Target: DUF7673 domain-containing protein, from *Ectothiorhodospira haloalkaliphila*

Target sequence: MNPDALADPMEQDDTQWQRTQAAREAAGLPALMRLFEVAQTHGGQAATVRRFLLGLYNGDAWPMNLNDLRGLDPSIQADVLAVLAMDMSPRREIHHYVAGAEALLRAWWQRHAKP

Starting design, a 65-residue minibinder: MSERTREVFRFVLSLAESGNPSPEDIEEAKRLVRELQKEVEEGKKGDETEKAVLAFMSAVLNLLQ

Predicted starting complex, target first:
């Protein structure tokens, strides 16, 4: 008898959570990559996206005015929402992705924040 | 960022957008990212910015499989 074959009520909850997170990642990971591309460009939308991504990494260091999101194109707004949905119940790896991008986002911020 | 790194980034993005990328494509993308990481380590191209982008792509690929 394989002990792991016994039904465990918590096992079904884990599987449902995994399916929900997989769906959120399916939309959220490409959205995050597209936002990363926007963050590399110039202008007000790029600056807003950089602040959003930095805030996901460290909201205390990089606070964001949520009203600024109103200025983004609708497709970028949709990507922001998809990333937020993915981040609401994150696997530890999602925080690692944003942390890995911080140095890049800071370099872009410094370059664009200078007068 | 090098043009080759940008091209690989777009390839990884296309896999993420596909919703059901083949294991073969995922492994090819991983191979390309590792090649670029090695080139950056050898001082042939890139800087800390390029290293960060490549690490980000590697992490995304691990979730797609």
């Amino acid at each position: 008898m394989n002990p792991d074959a016994l039904a465990d009520p918590m096992e079904q909850d884990d599987t449902q959570w995994q399916r929900t997170q997989a769906a959120r990642e399916a939309a959220g990971l490409p959205a995050l990559m597209r936002l990363f591309e926007v963050a590399q460009t110039h202008g007000g939308q790029a600056a807003t996206v950089r602040r959003f991504l930095l805030g996901l990494y460290n909201g205390d260091a990089w606070p964001m005015n949520l009203n600024d999101l109103r200025g983004l194109d609708p497709s970028i707004q949709a990507d922001v929402l998809a990333v937020l949905a993915m981040d609401m119940s994150p696997r530890r790896e999602i925080h690692h992705y944003v942390a890995g991008a911080e140095a890049l986002l800071r370099a872009w911020w410094q370059r664009h924040a200078k007068p | 960022m090098s043009e080759r790194t940008r091209e690989v980034f777009r390839f990884v993005l296309s896999l993420a957008e596909s919703g059901n990328p083949s294991p073969e494509d995922i492994e090819e993308a991983k191979r390309l990212v590792r090649e670029l990481q090695k080139e950056v380590e050898e001082g042939k191209k890139g800087d800390e910015t390029e290293k960060a982008v490549l690490a980000f792509m590697s992490a995304v690929l691990n979730l797609l499989q």

Structures and outcomes alike were computed, not measured: each effect was judged by how favourably a structure prediction model rated the interface with and without the change.

## Design 1: L13I, A16R, F56L, L64K

The starting design served as the first reference. Two of the four mutations lay on the binder's helix 1, where L13 packed against the target's P30, M33 and R34, and A16 sat against P30. The other two lay on helix 3. There F56 filled a patch formed by the target's L32, M33, F36 and Y97, while L64 made only slight contact with L29.

The modelled interface deteriorated greatly, and the reference was kept. None of the four new side chains was placed with confidence against the target. Introducing two positive charges and removing an aromatic ring probably weakened a largely hydrophobic contact, but the combination does not show which mutation mattered most.

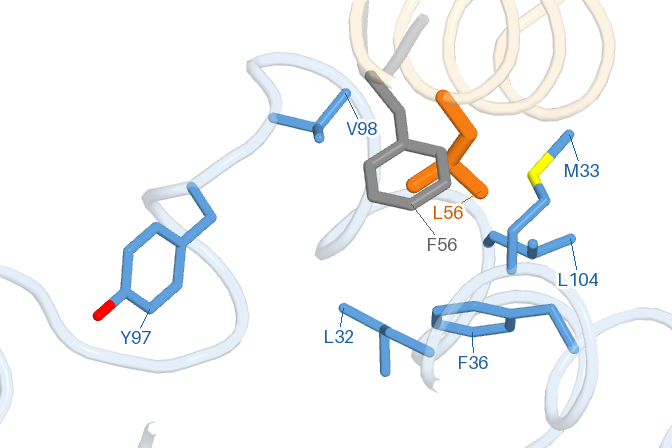
F56L on the binder, with the old side chain in gray, the new one in orange and the target's L32, M33, F36, Y97, V98 and L104 in blue. Only one of the repeated predictions is pictured each time, with dashes for its possible hydrogen bonds; the text goes by what most predictions agree on, which may be fewer bonds.

## Design 2: A16K

This design changed only A16, the small helix 1 residue resting on the target's P30. Lysine put a long, positively charged side chain in place of a methyl group.

It was a far poorer predicted binder than the reference, which stayed unchanged. K16 had no reliable placement at the interface. A likely reason is that the space beside P30 suits a small, nonpolar group better than a long, charged one.

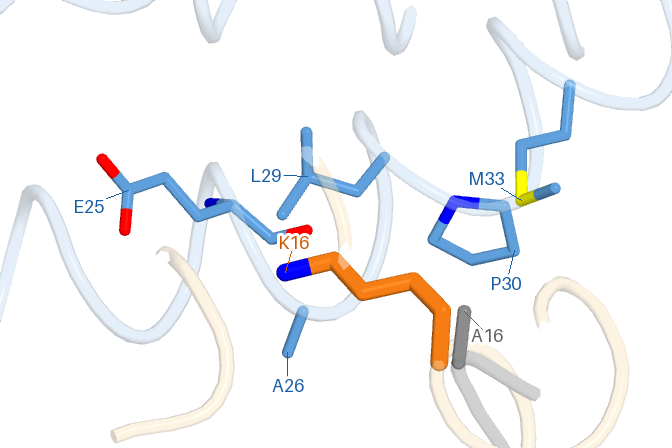
A16K laid onto the reference's pose, with the target's E25, A26, L29, P30 and M33.

## Design 3: L13F

L13, in the middle of helix 1, touched the target's P30, M33 and R34. Phenylalanine kept the position hydrophobic but exchanged a branched aliphatic side chain for a bulkier aromatic one.

The mutation is expected to hurt binding severely, so L13 was retained. The model gave no trustworthy position for F13 against the target. Since hydrophobicity was preserved, the added size of the ring is the likelier problem.

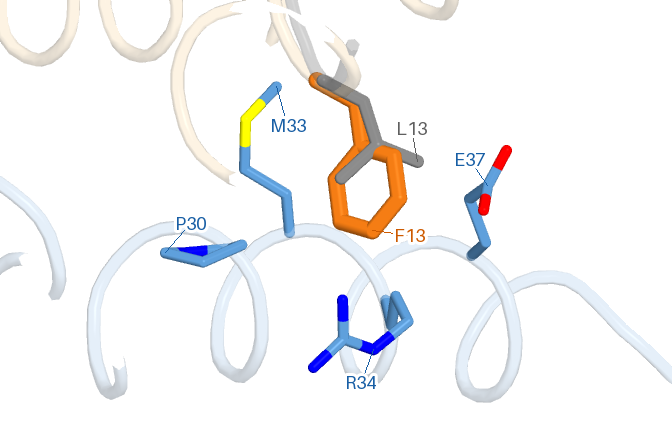
L13F laid onto the reference's pose, with the target's P30, M33, R34 and E37.

## Design 4: F9I, L13W, F56G, L64M

Four contact positions changed together. On helix 1, F9 packed against the target's M33 and E37, and L13 against P30, M33 and R34. On helix 3, F56 covered L32, M33, F36 and Y97, while L64 lightly touched L29. The mutations removed two aromatic side chains, at positions 9 and 56, and introduced a large one at position 13.

A large predicted loss followed, and none of the mutations was carried forward. All four replacements lacked a dependable placement at the interface. Glycine has no side chain with which to replace F56's hydrophobic surface, which may have contributed, but the individual effects cannot be separated.

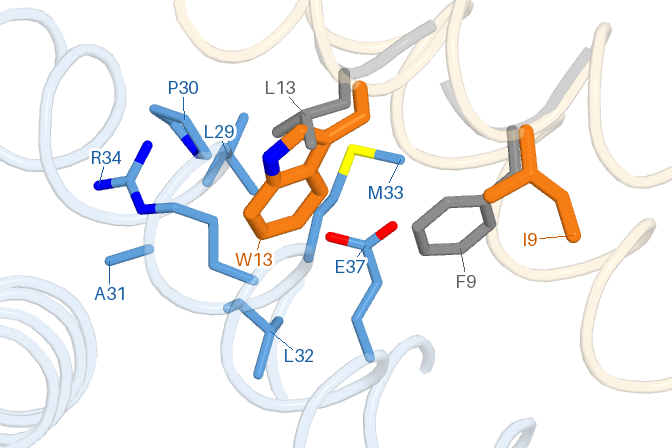
F9I and L13W laid onto the reference's pose, with the target's L29, P30, A31, L32, M33, R34 and E37.

## Design 5: V53T

V53, on helix 3, packed against the target's L104. Threonine is similar in size to valine but carries a hydroxyl group, making the position more polar.

The modelled interface improved, and V53T became part of the reference. T53 itself made only light contact with the target's Q40 and L104. Elsewhere, the binder's V60 now packed against M33, and the backbone of L63 formed a hydrogen bond to R92. The gain may therefore have come from these neighbouring contacts rather than from stronger packing by residue 53.

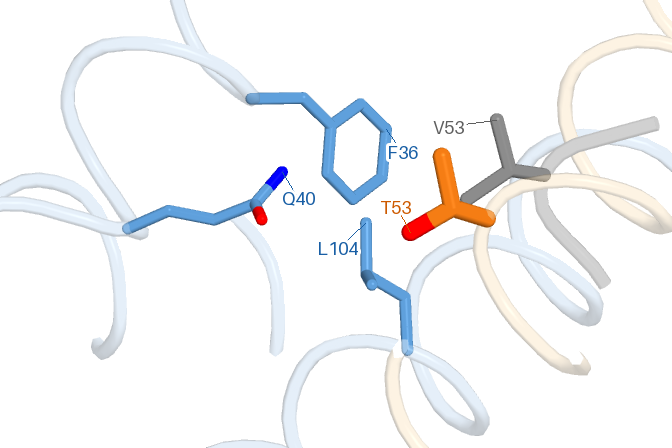
V53T on the binder, with the target's F36, Q40 and L104.

## Design 6: L63Y

Near the end of helix 3, L63 packed against the target's L29, R92 and Y97, and its backbone hydrogen-bonded to R92. Tyrosine offered a larger aromatic side chain with a polar hydroxyl group.

Predicted binding was essentially unchanged, and the reference kept L63. Y63 formed a hydrogen bond to the target's E25 and packed against E25 and L29, but the earlier contacts with R92 and Y97 were gone. The new polar contact probably offset what was lost.

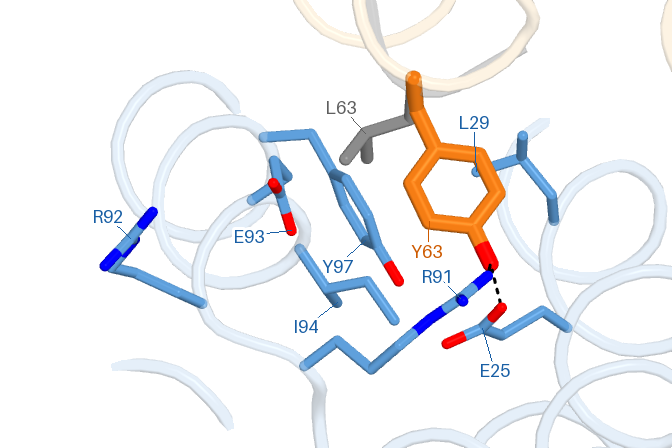
L63Y on the binder, with the target's E25, L29, R91, R92, E93, I94 and Y97.

## Design 7: T53G

The reference's T53 made light contact with the target's Q40 and L104 from helix 3. Glycine removed the side chain altogether.

This design is predicted to bind much more weakly, and T53 remained in the reference. G53 had no lasting contact with the target. The packing of V60 on M33 disappeared too, as did the backbone hydrogen bond from L63 to R92. Glycine's flexibility may have loosened the helix and disturbed these neighbours, a larger effect than the slight contacts of T53 alone would suggest.

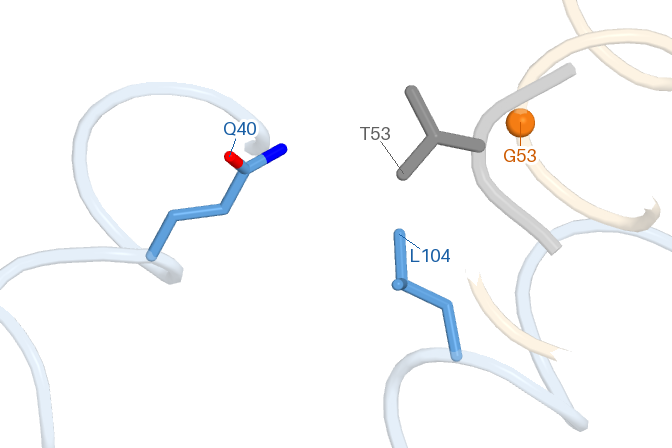
T53G on the binder, with the target's Q40 and L104.

## Design 8: A16E

A16 again started from its contact with the target's P30 on helix 1. Glutamate introduced a longer side chain with a negative charge.

The predicted loss was large, and alanine stayed in place. E16 could not be positioned confidently at the interface. Lysine had also fared badly here, so the sign of the charge seems an unlikely explanation; size, polarity or both fit the two results better.

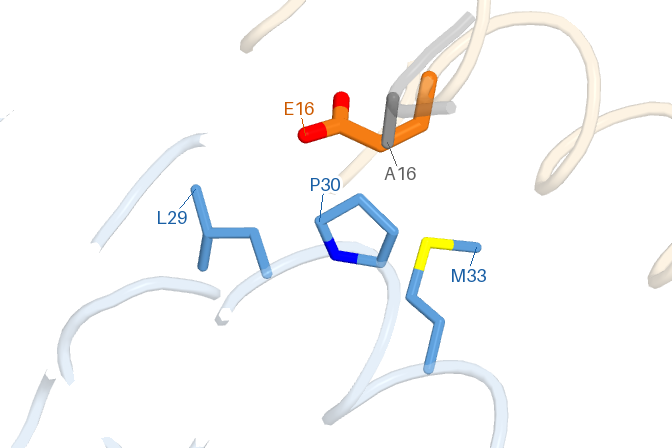
A16E on the binder, with the target's L29, P30 and M33.

## Design 9: L13M

L13 still packed against the target's P30, M33 and R34. Methionine was a mild substitution by chemical type: hydrophobic like leucine, but unbranched and more flexible.

Even so, the modelled interface became much worse, and L13 was kept. No confident placement emerged for M13. The contacts do not explain why so conservative a mutation cost so much, although leucine's particular shape may matter here.

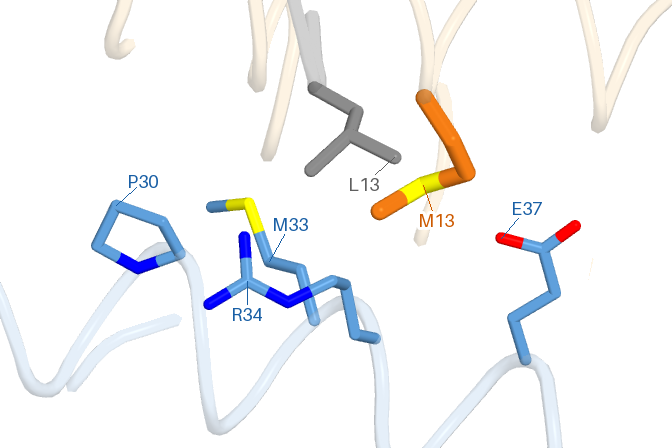
L13M on the binder, with the target's P30, M33, R34 and E37.

## Design 10: R10F

On helix 1, R10 formed a salt bridge with the target's E37. Phenylalanine replaced this positive charge with a hydrophobic ring.

The result was a far poorer predicted binder, leaving the reference as it was. F10 had no well-defined position against the target. Phenylalanine cannot form a salt bridge with the acidic E37, and losing that charge pairing is a plausible cause.

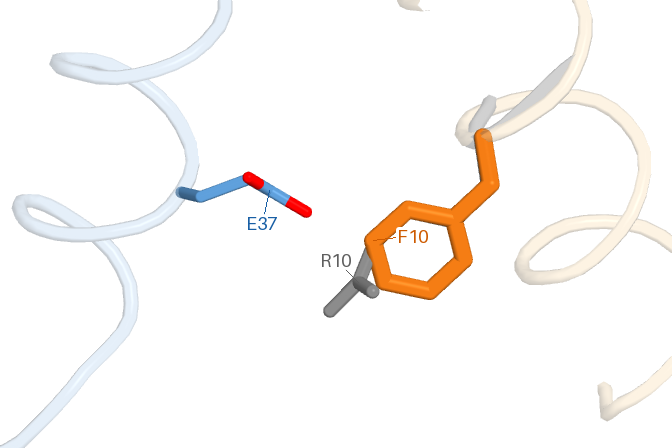
R10F laid onto the reference's pose, with the target's E37.

## Design 11: F56Y

F56, at the centre of helix 3's contact surface, packed against the target's L32, M33 and F36. Tyrosine retained the aromatic ring and added a hydroxyl group.

That one addition is expected to hurt binding badly, and F56 was retained. Y56 was not placed reliably at the interface. A polar hydroxyl probably fits poorly among these hydrophobic target residues.

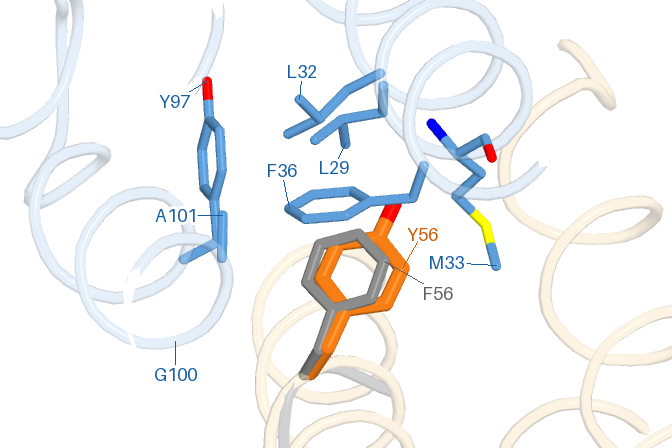
F56Y laid onto the reference's pose, with the target's L29, L32, M33, F36, Y97, G100 and A101.

## Design 12: A52I

A52, on helix 3, packed against the target's A103 and L104. Isoleucine enlarged this small hydrophobic side chain.

There was no meaningful change in the prediction, and A52 stayed in the reference. I52 kept both contacts and added A101, while the neighbouring T53 packed against F36. Against that, the backbone hydrogen bond from L63 to R92 was lost. The extra hydrophobic contact was perhaps balanced by this loss.

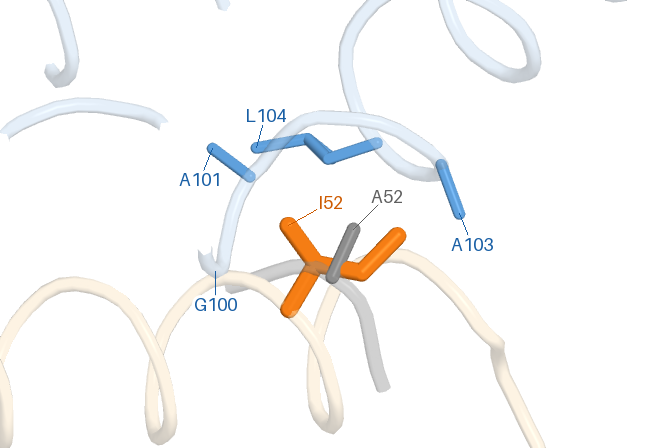
A52I on the binder, with the target's G100, A101, A103 and L104.

## Design 13: E3P, R10H, T49E, L63Y

Four mutations were combined on the reference carrying T53. On helix 1, E3 had no steady target contact, and R10 formed a salt bridge with the target's E37. On helix 3, T49 packed against L104, while L63 touched L29, R92 and Y97 and made its backbone hydrogen bond to R92.

The combination is predicted to bind more tightly, and all four mutations entered the reference. E49 packed against L104 and W108 and formed a salt bridge with R111. H10 hydrogen-bonded to E37, which also gained a salt bridge with the binder's R6. Y63 again hydrogen-bonded to E25 and packed against E25 and L29, while V60 gained contact with L29. P3 still touched nothing steadily. Opposite charges at E49 and R111 offer a plausible contribution, but the gain cannot be assigned to one mutation; L63Y alone had made no clear difference.

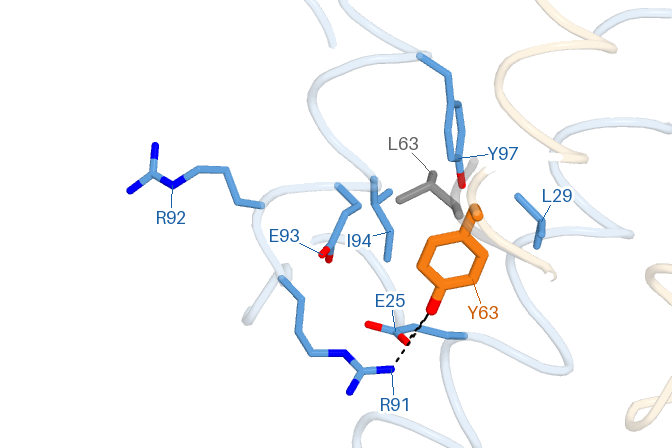
L63Y within the four-mutation design, with the target's E25, L29, R91, R92, E93, I94 and Y97.

## Design 14: F9L

F9, on helix 1, packed against the target's M33 and E37. Leucine kept the side chain hydrophobic but removed the aromatic ring.

The predicted interface suffered a large loss, so F9 remained. L9 was left without a confident placement. The ring's broad surface probably matters at this position, where a smaller aliphatic side chain did not substitute for it.

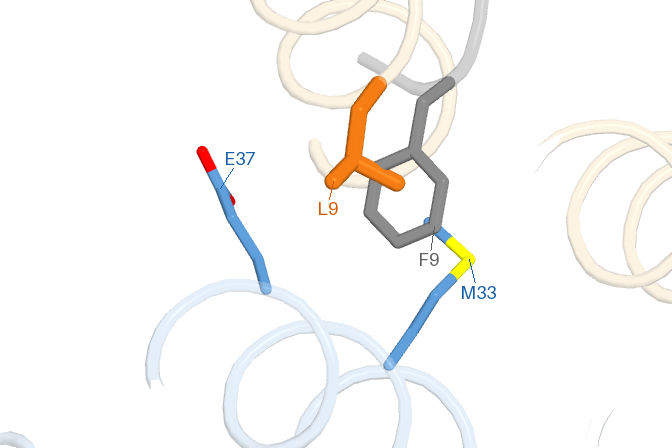
F9L on the binder, with the target's M33 and E37.

## Design 15: A59G

A59, on helix 3, packed against the target's Y97. Glycine removed its single methyl group.

The prediction barely moved, and the reference retained alanine. G59 kept only a faint contact with Y97. Because the lost methyl group was small, its contribution was probably modest.

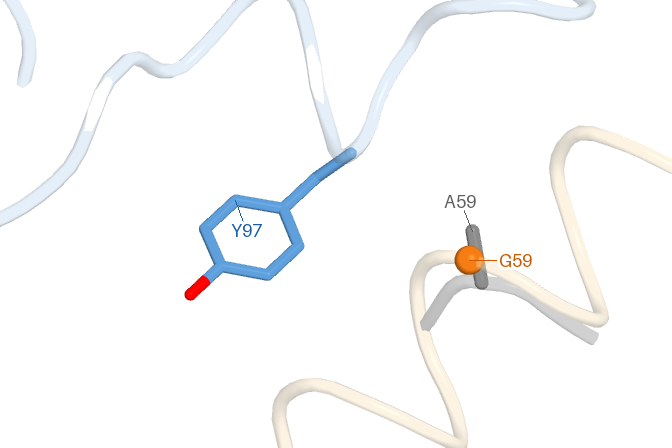
A59G on the binder, with the target's Y97.

## Design 16: K45N

K45 lay in a loop of the binder and had no steady contact with the target. Asparagine replaced its long, positively charged side chain with a shorter, neutral one.

Predicted binding held level, and K45 was kept. N45 also lacked a steady target contact, which probably explains the small effect.

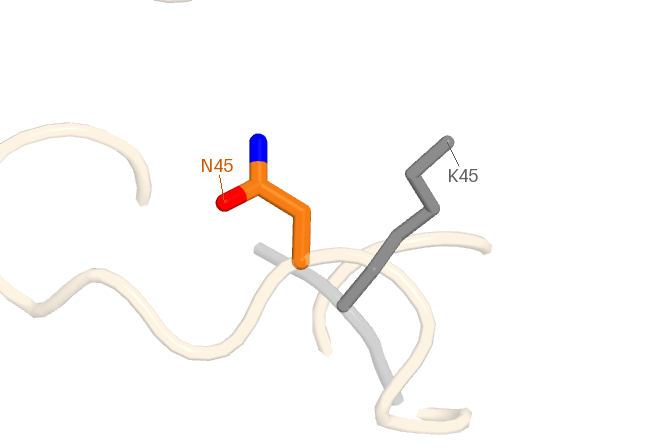
K45N in the binder's loop, where no target residue lies close enough to be drawn.

## The best design

Design 13 was the best overall. It carried E3P, R10H, T49E, V53T and L63Y, and was a better predicted binder than the starting design.

Final sequence: MSPRTREVFHFVLSLAESGNPSPEDIEEAKRLVRELQKEVEEGKKGDEEEKATLAFMSAVLNYLQ

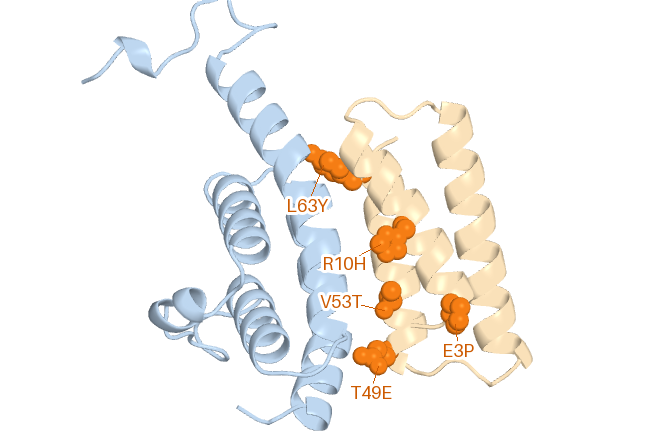
The whole final complex, with the target in pale blue, the binder in pale orange and the side chains that differ from the start as orange spheres.

## What this target wants from a binder

The predictions favor a hydrophobic core supported by matched charges at its edges. On helix 1, F9 and L13 should stay as they are: F9 faces M33 and E37, and L13 faces P30, M33 and R34. Every replacement tried at either position accompanied a large predicted loss, whether alone or in combination. A16, beside P30, should remain small and uncharged; lysine and glutamate each failed in the model.

On helix 3, F56 needs an aromatic ring without a hydroxyl group to cover L32, M33, F36 and Y97. Position 53 favored threonine over valine, while glycine is best avoided. Positions 52 and 59 were more tolerant of the single changes tried.

Around this core, polar partners suit the target's charged residues. Position 10 should be able to pair with E37, as arginine and histidine did, and phenylalanine should be avoided. An acidic residue at position 49 can reach R111, and tyrosine at 63 can reach E25, though the separate benefit of T49E and R10H remains untested.